# Mutating a minibinder against calpastatin

The target was bacterial calpastatin.

Target sequence: MSTPDEFAHFISAQNPIYGRVLEELRQGDKRSHWMWFIFPQLKGLGRSETARRYALDSLEQAERYLQHPELGPRLRECTETVMQAPEHKSAEQIFGDPDYLKFRSSMTLFDQCEPNGTFRQALDRFYDSQPDLRTLELIGRV

Starting binder sequence: MARREYYGDEEYALRRLRTFPIGSPEWRRFLERSNEDVKEYLRQSGNPEDRAIIEAYEREARRR

Predicted starting complex, target first:
Amino acid sequence: MSTPDEFAHFISAQNPIYGRVLEELRQGDKRSHWMWFIFPQLKGLGRSETARRYALDSLEQAERYLQHPELGPRLRECTETVMQAPEHKSAEQIFGDPDYLKFRSSMTLFDQCEPNGTFRQALDRFYDSQPDLRTLELIGRV
Amino acid sequence: MARREYYGDEEYALRRLRTFPIGSPEWRRFLERSNEDVKEYLRQSGNPEDRAIIEAYEREARRR
């Protein structure tokens, strides 16, 4: 099975700041620049160099991301943590623009990898169960 | 559905932003919560209306 060297840049980006990420998610108030590599989305949705650097190429690569011994547990932890943010806060209030769209895209992608779990719960909590149709079309699911 | 269109994250956000009058609370809140990719897109846009949006915001921010 392929090893996680395809994801080394994610580990390098996350390690120095992971504690700050969890604190901001717990408070429901994203204040620093980590969206692209904490909640990855499928390529083609962001236009910046940073968005392209951390984009996942396919559903299959997203599945490998979830299987990664550090990245998978971190993605689940971040998702669960933001769902514990204050109940009145929307994704737009937590993440801002366009990062709240990136969160929806990420949760849609990973719900396809691991259905009916924490990623679906995030879509239910923050997006009225409405997935990102762009992501679904790109992976051939709509 | 042959009618679906893809919008990148920044373009989708910008379509919403352009509906807010400059100076409105919606315009201000949007830009306060937007990431730097959106702001850079506006600064470098060939559309003078986009540049007006961000120029007004940055003028207002400097006066606070």

All structures and outcomes were computed rather than measured, with each change in binding reflecting how a structure prediction model rated that variant's interface.

## Round 1: F30Y/D37E/V38Q

In the starting binder, F30 rested against target D97, D37 touched target W36 and hydrogen-bonded to target S48, and V38 lay against target P98. The triple mutant came out far behind in the prediction, so the starting design remained the current lead. No reliable bound structure emerged to show which mutation was responsible.

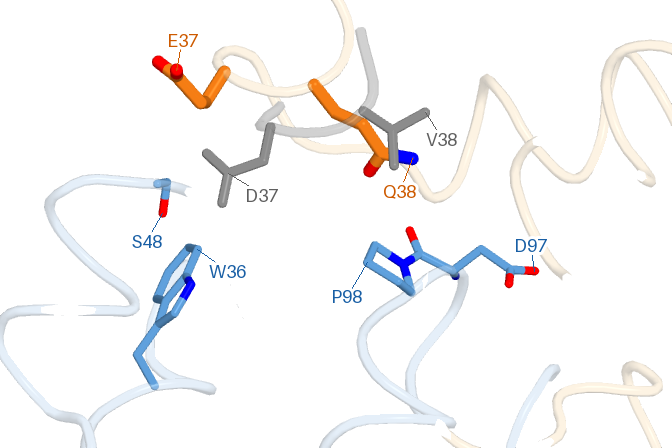
D37E and V38Q overlaid on the earlier pose near target W36, S48 and P98, with old side chains gray, new ones orange and target residues blue. The close-ups each come from a single predicted structure, whose polar contacts are dashed; some don't hold up in repeat predictions, and the text doesn't count them.

## Round 2: Y12H

Y12, in the binder's first helix, packed against target L101. Histidine came out far ahead in the prediction, and this variant became the current lead.

H12 kept the L101 contact while the interface shifted around it. Binder A13 and S34 gained contacts with target D97, whereas binder R33 and N35 lost backbone hydrogen bonds to it. The smaller polar ring may have let the helix settle better beside this acidic residue.

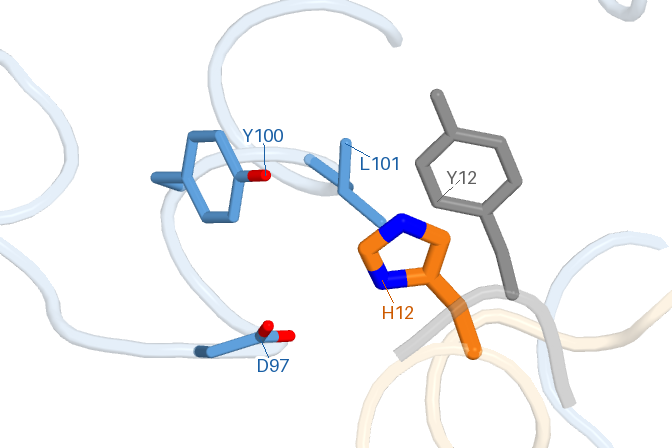
Y12H with target D97, Y100 and L101.

## Round 3: E10S/H12F/F30W

Binder E10 touched target P98 and formed a salt bridge with target K102, while H12 and F30 met target L101 and D97, respectively. The prediction put this variant far behind the current lead, without a dependable pose. Serine cannot form that salt bridge, but either aromatic replacement could also have hurt.

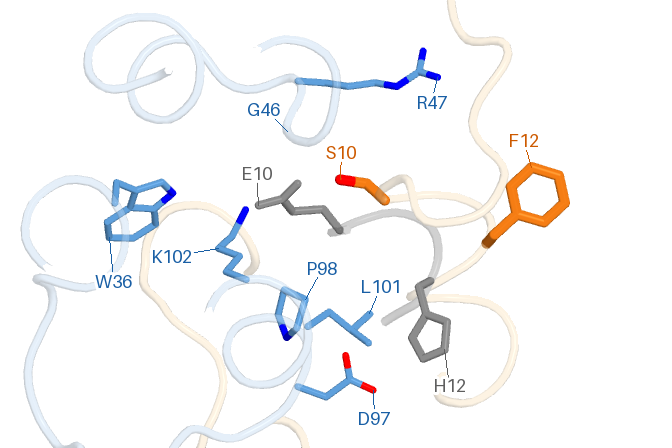
E10S and H12F overlaid on the earlier pose near target P98, L101 and K102.

## Round 4: R4Y/E36L/D37R

Binder R4, in the opening loop, paired with target E137. In the third helix, E36 grazed target H33, and D37 hydrogen-bonded to target W36 and S48. This combination fell far behind and could not be placed with confidence. A long, positive arginine may have fitted poorly where aspartate had been, although it was never tested alone.

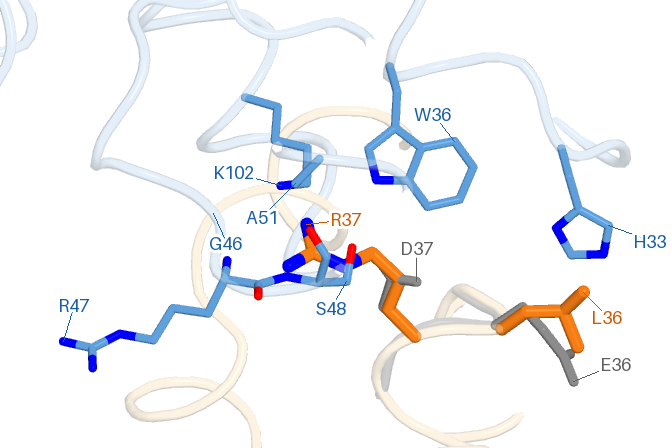
D37R and E36L overlaid on the earlier pose near target H33, W36 and S48.

## Round 5: E36R

Binder E36 made only glancing contact with target H33. Reversing its charge left the design far behind in the prediction, with no trustworthy pose. So faint an original contact does not explain a loss this large.

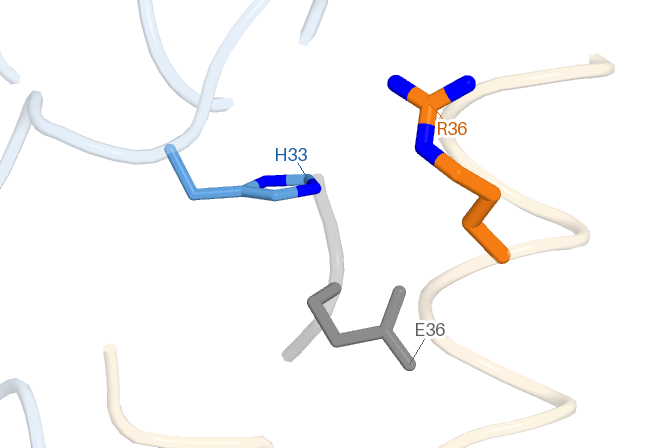
E36R overlaid on the earlier pose beside target H33.

## Round 6: R4W/E10Q/S34F

Binder R4 and E10 formed salt bridges with target E137 and K102, respectively, and loop residue S34 hydrogen-bonded to the backbone of target D97. The variant came out far behind, its placement uncertain. Lost charge pairing and added aromatic bulk were both plausible causes.

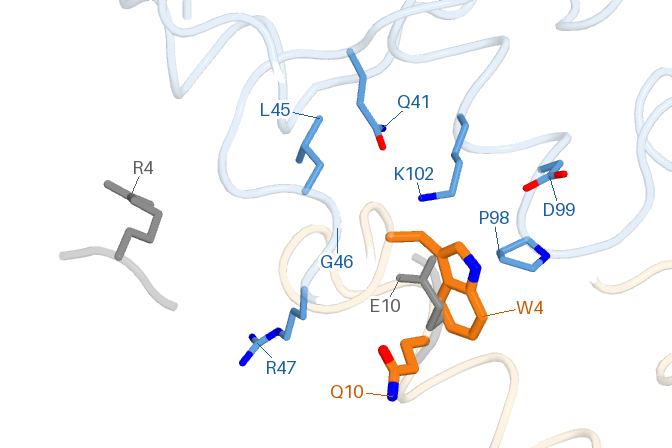
E10Q and R4W overlaid on the earlier pose, with target R47, P98 and K102.

## Round 7: E10N/N35D/E36Y

Binder E10 paired with target K102, N35 hydrogen-bonded to target D99, and E36 brushed target H33. Once more the result was far behind the current lead, with no credible pose. Asparagine removed the charge at position 10, and D35 may have repelled target D99, but these effects could not be separated.

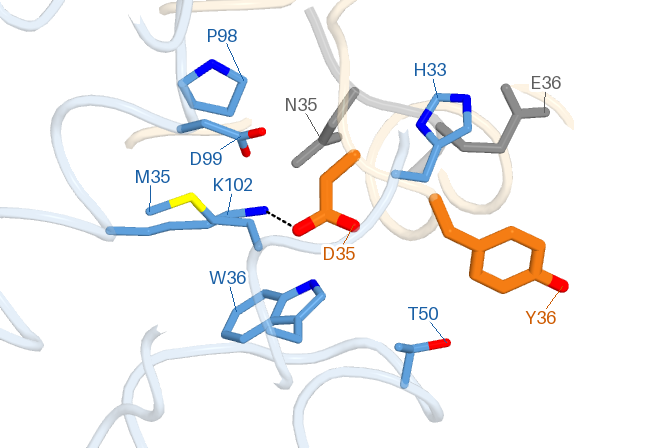
N35D and E36Y with target H33, W36 and D99.

## Round 8: H12I

Binder H12 sat against target L101. Isoleucine came out behind in the prediction, so histidine stayed. I12 touched target L101 and R134, but elsewhere binder Y6 lost a hydrogen bond to target E137, and binder R33 lost its bond to target K30. Since tyrosine also trailed histidine, this position seemed to prefer a compact polar ring to a larger or greasier group.

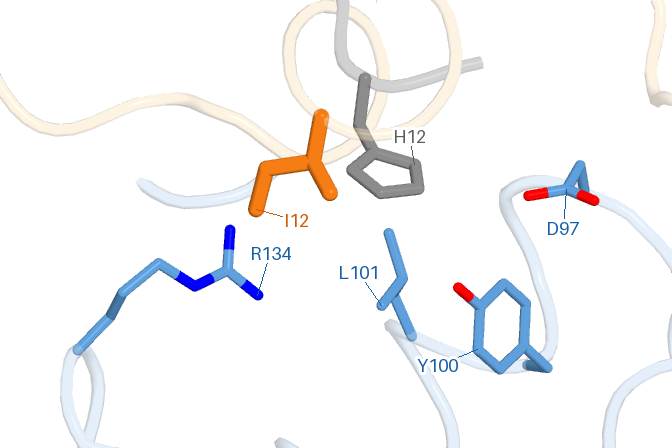
H12I with target D97, Y100, L101 and R134.

## Round 9: Y7G/R33K/N35D

Binder Y7 skimmed target R134, and N35 hydrogen-bonded to target D99. R33, in the second helix, paired with target D29 and bonded to the target backbone at K30, Q93 and I94. Together the mutations landed far behind.

G7 made little contact, and K33 kept the salt bridge. D35 sat close to the like charge of target D99 and paired with target K102, while binder D9 lost its own bridge to that lysine. The new carboxylate may thus have disrupted an existing charge network.

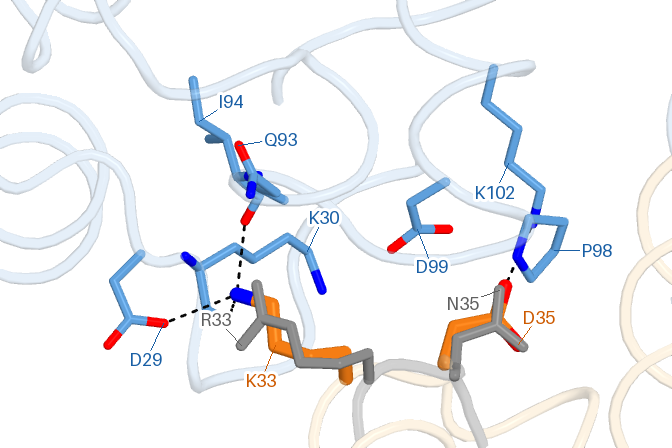
R33K and N35D with target D29, K30, D99 and K102.

## Round 10: V38Q

V38, in the binder's third helix, leaned on target P98. With glutamine there, the design came out far behind and lacked a convincing pose. A longer, polar side chain probably suited the nonpolar proline ring poorly. This mutation alone could have accounted for the result of round 1.

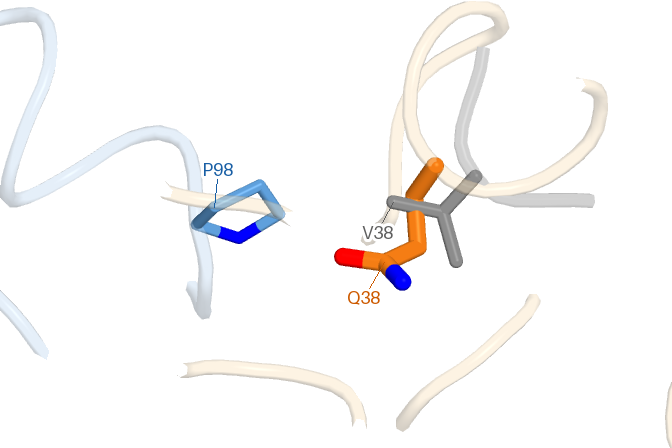
V38Q beside target P98.

## Round 11: R33K/E36L

Binder R33 engaged target D29 and the target backbone at K30, Q93 and I94, while E36 scarcely reached target H33. The pair came out ahead in the prediction and was carried forward.

K33 gave up the Q93 bond, kept the others and packed against target G96. L36 now rested on target H33, plausibly offering its ring a better nonpolar surface. Neither mutation was isolated, though each had appeared in a losing combination, which shows how companion mutations can obscure an acceptable change.

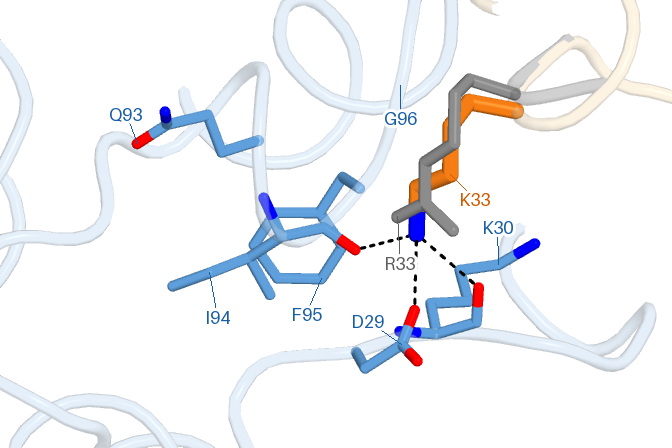
R33K with target D29, K30, Q93, I94 and G96.

## Round 12: Y7G/S34A/E58D

In the current lead, the backbone of Y7 hydrogen-bonded to target R134, S34 bonded to the backbone of target D97, and E58, in the fourth helix, had no lasting target contact. The prediction placed this variant ahead, making it the current lead.

G7 and A34 touched the target only lightly, and D58 made no stable contact, but binder E10 gained a hydrogen bond to the backbone of target R47. Smaller loop residues may have let the first helix adjust, although no single mutation could be credited.

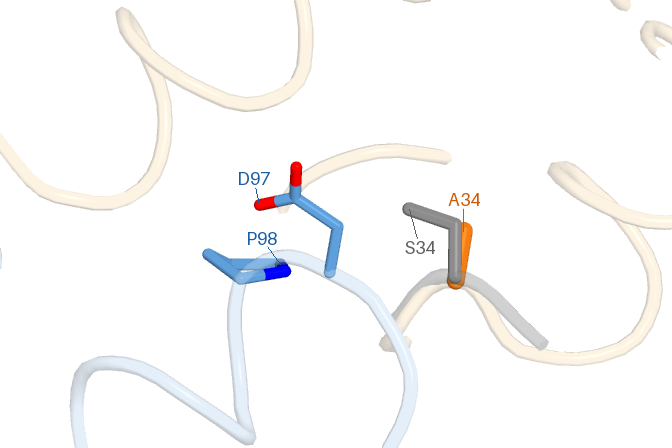
S34A with target D97 and P98.

## Round 13: D9A

D9, in the binder's first helix, formed salt bridges with target K102 and R134, a hydrogen bond with target Q41 and a backbone bond with target L45. Alanine came out far behind. A9 only packed against target L101, and binder E10 lost its bond to target R47. A methyl group apparently could not replace a carboxylate between positive side chains.

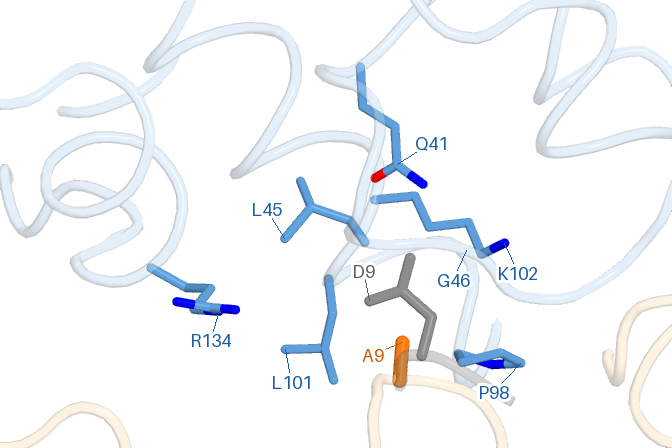
D9A with target Q41, L45, K102 and R134.

## Round 14: D9A/R29W

Binder D9 bridged target K102 and R134, whereas R29, in the second helix, had no persistent target partner. This variant finished behind the current lead. W29 lay against target E92 and Q93, and that added surface may have partly offset the missing salt bridges, since the setback was smaller than with D9A alone.

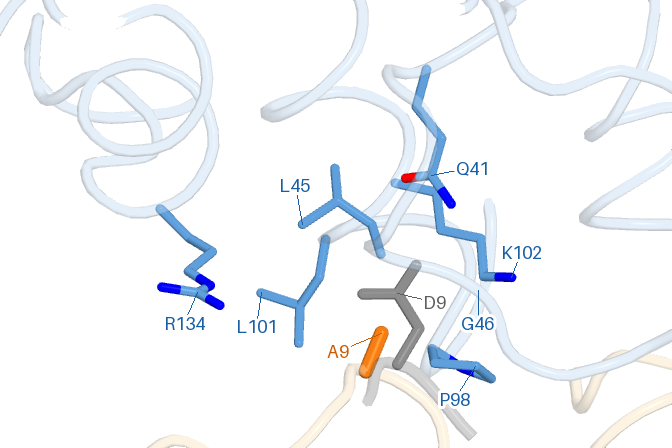
D9A with target Q41, L101, K102 and R134.

## Round 15: D9A/P25A

Here the replacement of binder D9, the partner of target K102 and R134, came with a mutation at P25, a second-helix residue without steady target contact. The design came out behind in the prediction. A9 touched target P98 and L101, while A25 remained unengaged. The contacts did not clearly explain why the loss was milder than in round 13.

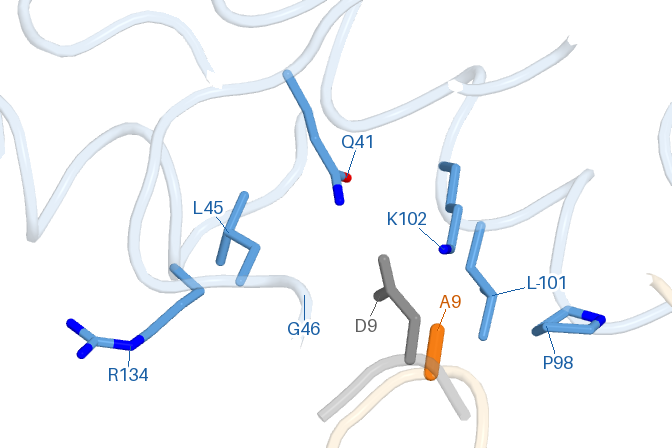
D9A with target P98, L101, K102 and R134.

## Round 16: R3E/N35L

Binder R3 lay against target E137, and N35 touched target P98 and hydrogen-bonded to target D99. The double mutant fell far behind, with no reliable placement. E3 may have been repelled by target E137, and leucine's side chain cannot hydrogen-bond, so either could have contributed.

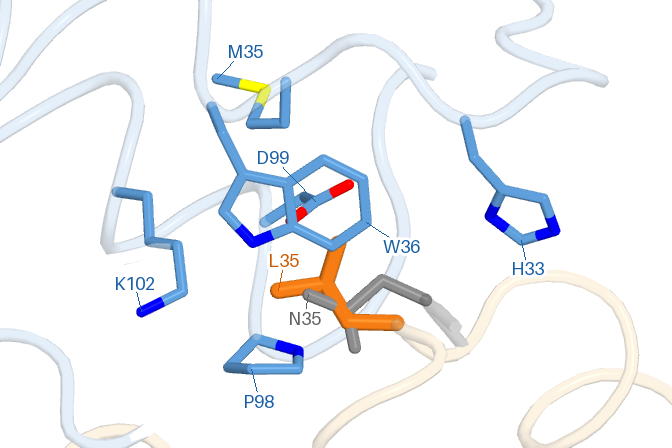
N35L with target W36, P98 and D99.

## Round 17: G8E/D9A

Binder G8 lightly brushed target L45 and R47, next to the salt bridges from D9 to target K102 and R134. Moving the negative charge one position earlier left the design behind the current lead. E8 only grazed target L45 and R134 and formed no salt bridge, suggesting that the carboxylate needed precise placement.

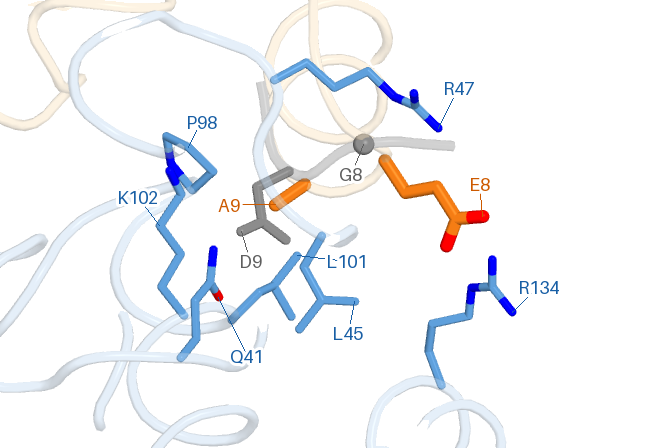
G8E and D9A with target L45, R47, K102 and R134.

## Round 18: E10T

Binder E10 paired with target K102 and hydrogen-bonded to the backbone of target R47. Threonine came out far behind in the prediction. T10 hardly reached target P98, and neighbouring binder D9 lost its bonds to target Q41 and L45. Glutamate's length and charge probably helped hold this whole stretch in place.

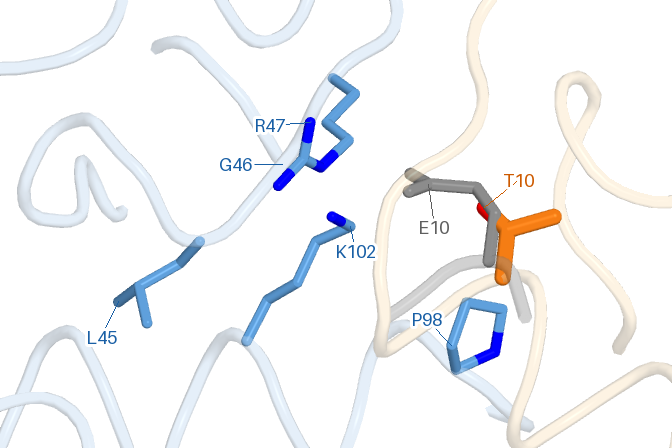
E10T with target L45, R47, P98 and K102.

## What this target wants from a binder

The best design came from round 12. It carried Y7G/Y12H/R33K/S34A/E36L/E58D and came out far ahead of the start, with a confidently predicted interface.

Final binder sequence: MARREYGGDEEHALRRLRTFPIGSPEWRRFLEKANLDVKEYLRQSGNPEDRAIIEAYDREARRR

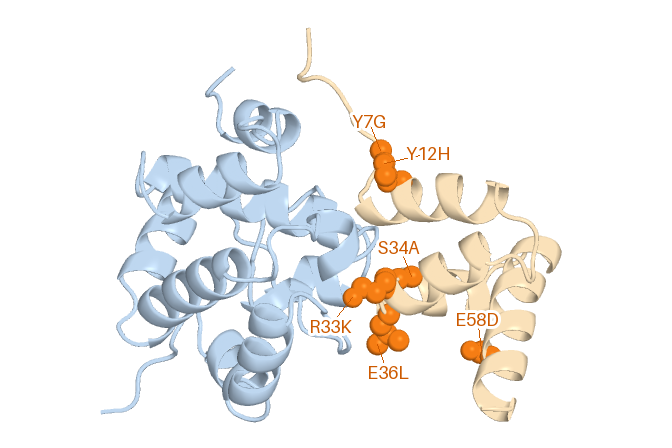
The final complex, with the target pale blue, the binder pale orange and side chains that differ from the start as orange spheres.

The predictions favored acidic residues at binder positions 9 and 10, facing target K102 and, for D9, target R134. They also favored histidine over tyrosine or isoleucine at 12, beside target L101, and a compact nonpolar valine at 38, against target P98. Single mutations supported each of these preferences.

Evidence from combinations was less direct. It favored lysine at 33 near target D29 together with leucine at 36 on target H33, a neutral hydrogen-bonding asparagine at 35 beside target D99, and aspartate at 37 by target W36 and S48. Small residues were accepted at 7 and 34. Binder R16 paired with target E92 and D97, and binder A13 packed against target D97 and P98, but neither was varied.

The changes to avoid, according to the predictions, were removing or shifting the negative charge at binder position 9, removing it at 10, placing glutamine at 38 or arginine at 36, and probably adding an acid next to target D99.